# A nanobody against a DUF4843 domain protein: reading the interface

The target is a DUF4843 domain-containing protein from Odoribacteraceae, and the sequence shown may be one domain of it.

Target sequence: MEIMKYFIYLVLIGFCFQSCEKQNIKPYGNDHYVQFTKLYTDTLNCSFFFYVDDQVDIPLEIKLIGDVFTEDTPLSLLVNERETTAPAALFDLPETFTFSKGQIKDTVYLRLNRAGIVEGDKTVYSLVVDIINNDHILVGEPNYSRRVLMVSNVVTKPDWWNAETEKALGKYTLKKFTKFKEVTQVGDLTGWTWNAKRIIALEFKNYLRKYEPEYTDEDGSIMWKNLPVMGS

The binder is a nanobody, numbered here sequentially along its chain.

Starting nanobody sequence: QVQLAESGGGLVQPGGSLRLSCSASGGSSLILKMGWYRQAPGKQRELVASIRLYEPGGTNYADSVKGRFTISRDNVEKRVYLEMNNLKPEDTAVYYCNARAMLEHYWGQGTQVTVSS

Computed backbone of the complex, before any changes:
């Protein structure tokens, strides 16, 4: 792809596109583009209130445009310092990640550390990471080259406690979710199938009925009696 | 009843590698976490590694094995693996698979790992 205006525009654009001008692809040397599968505007909301562990690996799905690699291939993410407010202690970003050979899609993991947020801190931090070029890959489409995480320890209703979840666990309350985490040691049902949600809700209900039958919710009602577990 | 089947133990020289496997079968309980514990003669059983099956960020390792051991999961096959690299004589122990449902732990019978020249 060629830039048609030369003098001033060559200077501004040329340094950005030197590596991709007119080069056609050798058999393995076909260009390999890697990008995230989600738009940069698809922000990940990560509250440590949702997690039971002190370290959490956040999956970021990536995909390859081009022929699959014949060997495991390195890639790198770079913290966007302008857009990132998260302190360095809040996350671990490996120096390199791997795109597995033979795959069109893969996942890289960004580790978040609870110890990076002081107890009682109500700040919501941004953590912005960009895929960068290296000797083996080119960054794909710009809107898919970045992911934005909003990281905190604020107490909020999780997005997965939606209408489907309410068919199993009933209406959200902070007391119910706190008890659910304590009993089940599970704090994030994002992406769970309906059957898995129903089973864990039934197990939670049965635990309360057997071991804490008088445990109440915030309104004074008996909590296990308010777990509908529909569609059983 | 959830039942656990372990495999992959054996005798290996220092610096060698082993891969342990554990599969869970049976029962109607949702298995939420799986992992490996080990017990050397005269020592307490200790956690080696664990992995949550449904949540991101769920791996945990004992300090003594970090960087050398890797736990992974296959949720379709309901199986976990422990890749054990750069093995040392102090890694010699019986390794037990553990699976956690909500409040219950299930244990395998154990597989012997011996690291000896």
């Amino acid at each position: 792809m060629e830039i048609m205006k030369y003098f001033i525009y060559l200077v501004l654009i040329g340094f950005c596109f030197q590596s991709c001008e007119k080069q056609n692809i050798k058999p393995y040397g076909n260009d390999h583009y890697v990008q995230f599968t989600k738009l940069y505007t698809d922000t990940l909301n990560c509250s440590f209130f949702f997690y039971v562990d002190d370290q959490v690996d956040i999956p970021l799905e990536i995909k390859l445009i081009g022929d699959v690699f014949t060997e495991d291939t390195p890639l790198s993410l770079l913290v966007n310092e302008r857009e990132t407010t998260a302190p360095a202690a809040l996350f671990d970003l490996p120096e390199t990640f791997t795109f597995s050979k033979g795959q069109i899609k893969d996942t890289v993991y960004l580790r978040l550390n609870r110890a990076g947020i002081v107890e009682g801190d109500k700040t919501v931090y941004s953590l912005v990471v960009d895929i960068i070029n290296n000797d083996h890959i080119l960054v794909g489409e710009p809107n898919y080259s970045r992911r934005v995480l909003m990281v905190s320890n604020v107490v909020t209703k999780p997005d997965w406690w939606n209408a489907e979840t309410e068919k199993a666990l009933g209406k959200y309350t902070l007391k119910k979710f706190t008890k659910f985490k304590e009993v089940t040691q599970v704090g994030d049902l994002t992406g769970w199938t309906w059957n898995a949600k129903r089973i864990i809700a039934l197990e939670f209900k049965n635990y309360l009925r057997k071991y804490e039958p008088e445990y109440t919710d915030e309104d004074g009602s008996i909590m296990w009696k308010n777990l509908p577990v529909m569609g059983s | 009843q959830v039942q656990l089947a372990e495999s992959g133990g054996g005798l290996v020289q220092p610096g060698g590698s082993l891969r342990l496997s554990c599969s869970a079968s049976g029962g109607s309980s949702l298995i939420l976490k799986m992992g490996w514990y080990r017990q050397a003669p005269g020592k307490q059983r200790e956690l080696v590694a664990s992995i949550r099956l449904y949540e991101p960020g769920g791996t945990n390792y004992a300090d003594s094995v970090k960087g050398r051991f890797t736990i992974s999961r296959d949720n379709v096959e309901k199986r976990v693996y422990l890749e054990m690299n750069n093995l040392k004589p102090e890694d010699t122990a019986v390794y037990y698979c553990n699976a956690r449902a909500m409040l219950e732990h299930y244990w395998g019978q154990g597989t012997q790992v011996t690291v000896s020249s």

## The site and the starting contacts

The target's site combines a strand region carrying D53, D57, P59, Y109 and R111, a loop around Q185, V186 and D188, and a helical surface with I200, E203 and Y207, beside loop residue W192. It therefore offers both acidic and greasy features.

In the starting nanobody, CDR1 residues L30 and L32 lie against the target's W192, V186 and I200. In CDR2, R52 forms a salt bridge with the target's D53, Y54 sits against W192, and E55 reaches the V186–D188 loop. In CDR3, M102 contacts the target's V183, T184, E203 and Y207. All structures here are models, and every effect on binding comes from a computed interface score, not from an experiment.

## The CDR1 side chain at 32 and the CDR2 tip

The first variant carries L32M, a CDR1 mutation that is predicted to be neutral, so the baseline stays as it is. The nanobody's L32 touches the target's V186 and I200, and M32 touches the same pair. Both side chains are greasy and similar in size, which probably explains the small effect.

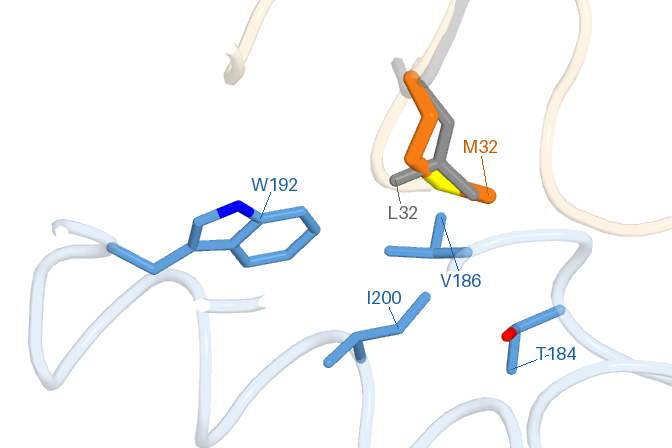
L32M in close-up, with the old side chain gray, the new one orange and the target's T184, V186, W192 and I200 blue. The close-ups each come from a single predicted structure, whose polar contacts are dashed; the text goes by what most predictions agree on, which may be fewer bonds.

The next variant pairs Y54F with E55A, both in CDR2. Together they are predicted to be neutral, and neither is kept. F54 retains its contact with the target's W192 and the backbone hydrogen bond to it, so the aromatic ring may matter more here than the hydroxyl. A55 gives up the contacts E55 made with the target's V186 and D188 and its hydrogen bonds to the backbone of G187 and D188. That loss carries no visible cost, although one change could be masking the other.

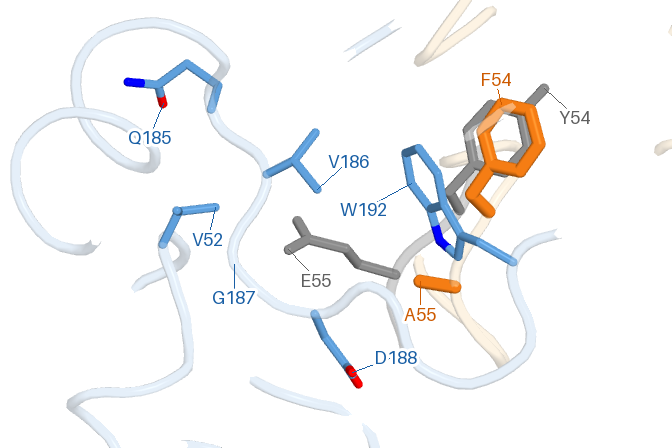
Y54F and E55A in close-up, with the target's V52, Q185, V186, G187, D188 and W192.

## Charge, bulk and the glycines of CDR2

Another variant combines R52Y and T59F in CDR2 with R100F in CDR3. The set is predicted to be strongly deleterious, and the baseline stands. R52 had paired with the target's D53 and hydrogen-bonded to the backbone of Q185, while R100 had hydrogen-bonded to the backbone of T184; T59 only grazed D57 and R111. The model offers no trustworthy placement for the variant, so its new contacts cannot be read. Replacing two positive charges with neutral rings beside an acidic surface is a likely problem, but the three mutations are not separated.

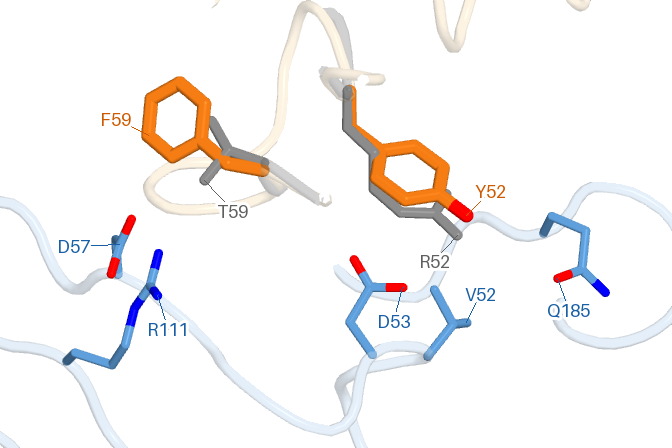
R52Y and T59F, with the variant laid onto the earlier design's pose, near the target's V52, D53, D57, R111 and Q185.

The variant with S28G and L32F in CDR1 and G57A in CDR2 is predicted to be deleterious, and none of its mutations is adopted. In the baseline, S28 makes only slight contact with the target's I199 and E203, L32 lies against V186 and I200, and G57 shares a backbone-to-backbone hydrogen bond with D57. This variant also lacks a reliable modelled pose. The bulkier F32 may fit poorly where L32 sat, but the blame cannot be assigned to any one change.

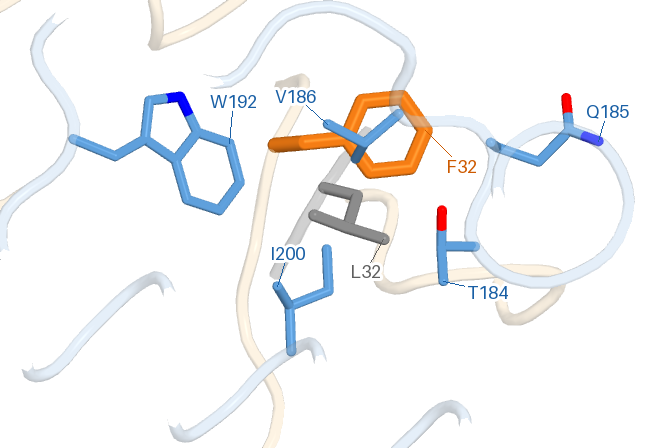
L32F in close-up, with the target's T184, Q185, V186, W192 and I200.

L30I in CDR1, combined with G57V and G58T in CDR2, is expected to hurt binding, and the baseline is unchanged. I30 still touches the target's W192 but trades I200 for A196 and I199, and the backbone hydrogen bond from position 30 to E203 disappears. V57 loses the backbone hydrogen bond to D57, while T58 gains only light contact with V56 and D57. The lost hydrogen bonds plausibly outweigh the added greasy surface, though the mutations' separate effects remain unknown.

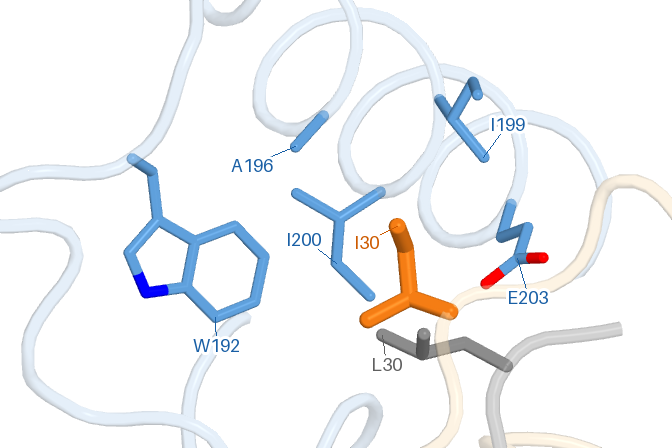
L30I in close-up, with the target's W192, A196, I199, I200 and E203.

## Positions 28 and 58, and 32 revisited

A variant with S28N in CDR1 and G58N in CDR2 is predicted to be beneficial, and both mutations enter the new baseline. N28 makes only a faint contact with the target's E203, much as S28 did. N58 is a greater change: where G58 had no steady contact, the asparagine hydrogen-bonds to the side chain of D53 and to the backbone of Q55 and D57, and lies against V56. Its polar side chain is the likelier source of the gain, but the pair was not split.

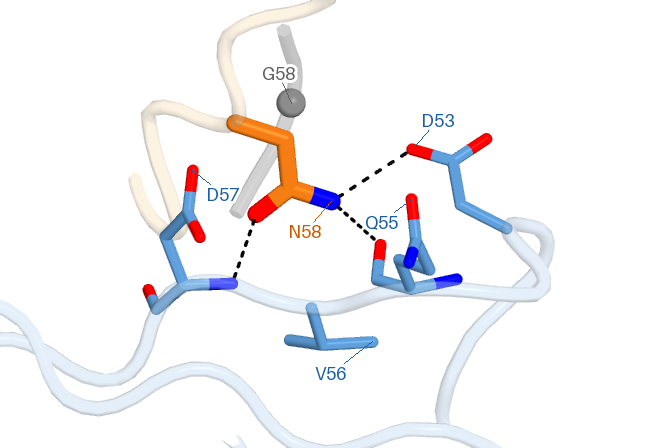
G58N in close-up, with the target's D53, Q55, V56 and D57.

L32I, tried alone on this new baseline, is also predicted to be beneficial and is carried forward. L32 had touched the target's V186 and I200; I32 touches Q185 and V186. In CDR3, R100 and L103 also gain contact with Q185. The greasy character and approximate size are unchanged, so the improvement may come from this shift in contacts, but the contacts alone do not fully explain it.

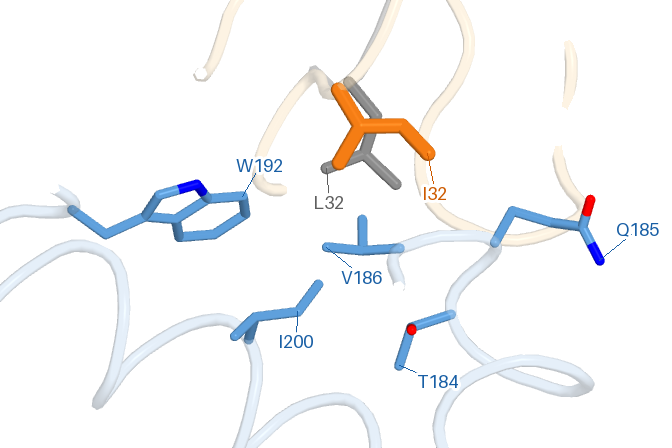
L32I in close-up, with the target's T184, Q185, V186, W192 and I200.

## The strand contacts at 57 to 59

T59V, a single CDR2 mutation, is predicted to be neutral, and the baseline keeps T59. The backbone of residue 59 hydrogen-bonds to the target's D57 and R111 with either side chain. Since these bonds come from the backbone, losing the threonine hydroxyl probably matters little.

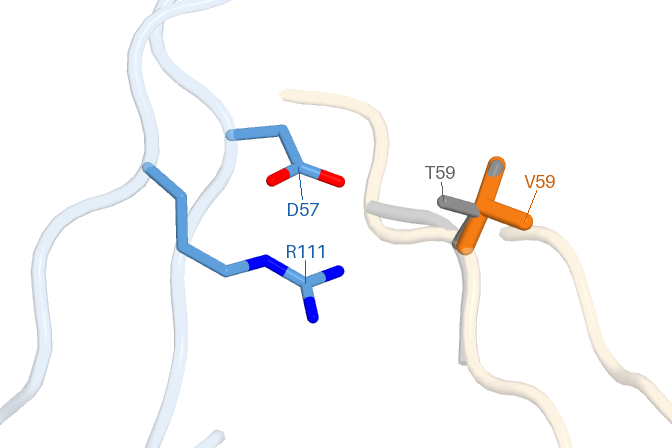
T59V in close-up, with the target's D57 and R111.

The variant with S29L in CDR1 and G57R and T59V in CDR2 is expected to help binding, and all three mutations join the baseline. L29 lies against the target's E203, which S29 only grazed. R57 forms a salt bridge with D57 and touches Y109, where G57 had little contact. V59 keeps the backbone hydrogen bonds to D57 and R111. Because T59V alone is neutral, the gain more likely comes from L29, R57 or both, with opposite charges at 57 a sensible contributor.

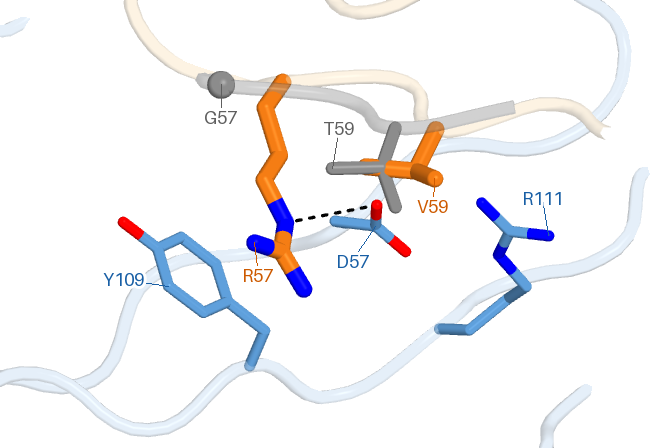
T59V and G57R in close-up, with the target's D57, Y109 and R111.

L29S, R57G and N58G together are predicted to be strongly deleterious, so the baseline retains L29, R57 and N58. S29 falls back to grazing the target's E203. G57 exchanges the salt bridge with D57 for a backbone-to-backbone hydrogen bond, and G58 loses the hydrogen bonds to D53 and Q55. The modelled pose also shifts, and E55 regains contact with V186 and G187 while losing its hydrogen bond to Y109. Removing a charge and a polar side chain fits the drop, but the individual shares are unknown.

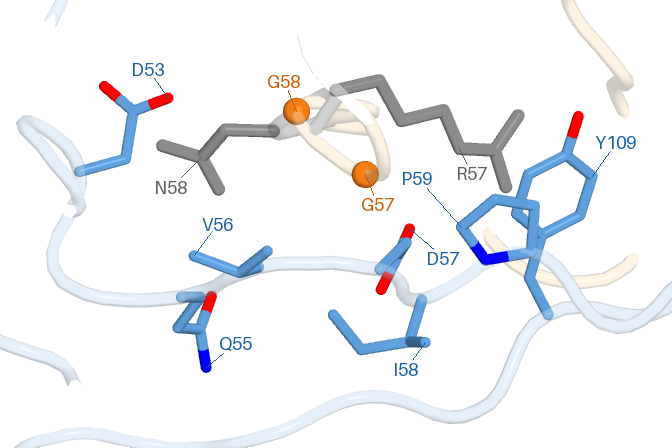
N58G and R57G in close-up, with the target's D53, Q55, V56, D57, I58, P59 and Y109.

## The CDR2 turn, CDR1 and the W192 contact

With P56I and N58D, both in CDR2, the variant is predicted to be deleterious and the baseline remains. I56 leaves the target's Y51 and D188 for P59. D58 loses the hydrogen bonds N58 made to D53 and the backbone of Q55, and places a negative charge close to that of D53. Repulsion between like charges is a reasonable cause, although P56I may contribute.

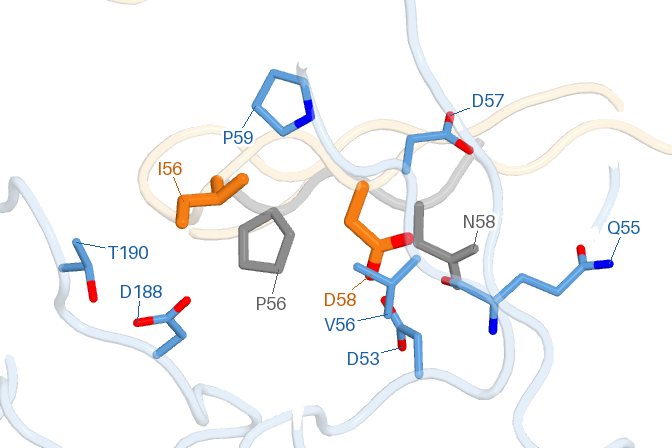
N58D and P56I in close-up, with the target's D53, Q55, V56, D57, P59, D188 and T190.

L29T and I32L in CDR1, joined by N58G in CDR2, are predicted to be strongly deleterious as a set, and the baseline does not move. T29 only grazes the target's E203, L32 returns to V186 and I200, and G58 gives up the hydrogen bonds to D53 and Q55. Backbone hydrogen bonds from L30 to E203 and from V59 to D57 and R111 vanish too. Losing the polar side chain at 58 probably contributes, but this set cannot rank its three changes.

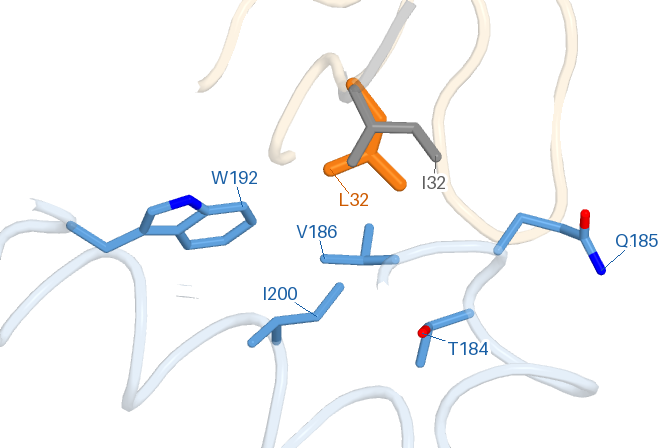
I32L in close-up, with the target's T184, Q185, V186, W192 and I200.

P56Y with R57N is another CDR2 pair, and it is predicted to be strongly deleterious; neither mutation is kept. Y56 actually gains contacts, touching the target's Y51, D53 and V56 and hydrogen-bonding to D53. N57 keeps contact with D57 and Y109 but has no charge with which to form the salt bridge. That loss may weigh heavily, yet the new contacts, including a salt bridge from the nanobody's K33 to D53, leave the size of the drop partly unexplained.

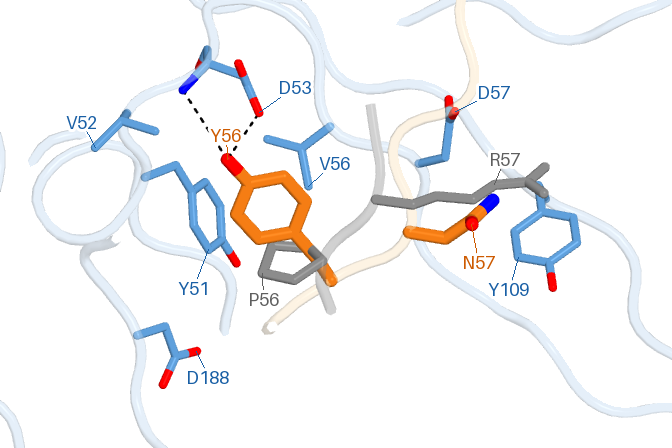
P56Y and R57N in close-up, with the target's Y51, V52, D53, V56, D57, Y109 and D188.

Y54A, made alone in CDR2, is predicted to be deleterious, and the baseline keeps Y54. The tyrosine lies against the target's W192, whereas A54 has no steady contact. Nearby, L30 loses its contact with I200 and its backbone hydrogen bond to E203. The small alanine cannot replace the aromatic surface, which is a likely reason for the decline.

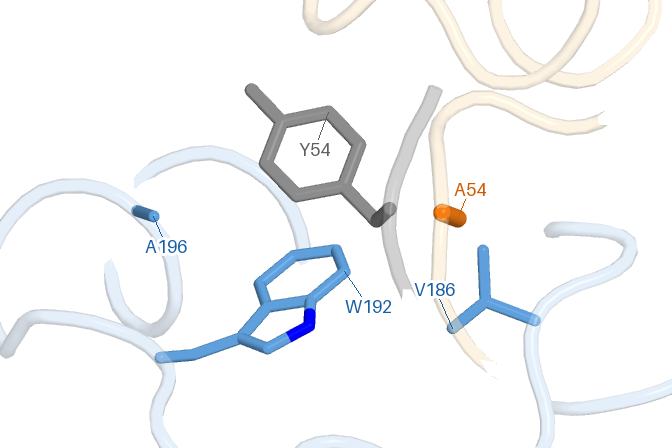
Y54A in close-up, with the target's V186, W192 and A196.

## The assembled interface

The overall best design is the baseline carrying S28N, S29L, L32I, G57R, G58N and T59V. It is predicted to be far better than the starting nanobody, and its modelled interface is confident.

Final nanobody sequence: QVQLAESGGGLVQPGGSLRLSCSASGGNLLIIKMGWYRQAPGKQRELVASIRLYEPRNVNYADSVKGRFTISRDNVEKRVYLEMNNLKPEDTAVYYCNARAMLEHYWGQGTQVTVSS

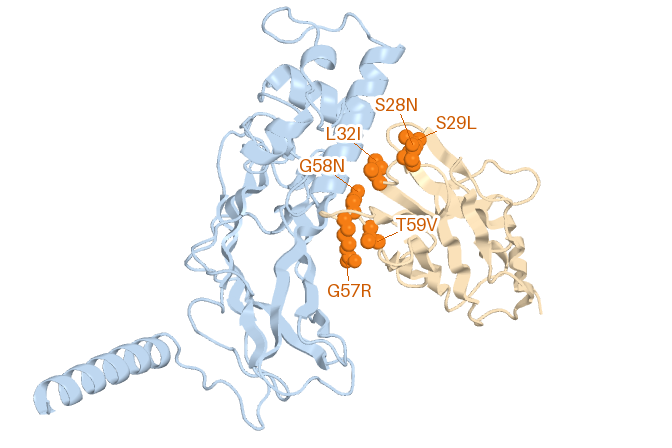
The whole final complex, with the target pale blue, the binder pale orange and the side chains that differ from the start shown as orange spheres.

## What this target wants from a binder

The predictions favor a CDR2 that answers the target's acidic strand with positive and neutral polar side chains. Arginine at 57 can pair with D57, and asparagine at 58 can hydrogen-bond to D53; every variant that removes either from the improved baseline scores worse, though always alongside other changes. R52 also pairs with D53, and its only replacement belongs to a strongly deleterious set. An acidic residue at 58 looks unwise.

Near W192, the predictions favor an aromatic side chain at 54: phenylalanine appears tolerable, alanine does not. In CDR1, position 32 suits a medium-sized greasy residue, with isoleucine preferred over leucine, methionine about equal to leucine, and phenylalanine doubtful. Leucine at 29 and 30 is also favored, but only from combined changes. Position 59 accepts threonine or valine while its backbone holds the strand; the larger phenylalanine appears only in a failed set.

At 56, proline is the safer choice, since isoleucine and tyrosine both appear in weaker variants, though never alone. E55 may be less demanding, as its loss alongside Y54F is neutral in the starting context. In CDR3, M102 and L103 contact the target but were never varied, so their importance remains open.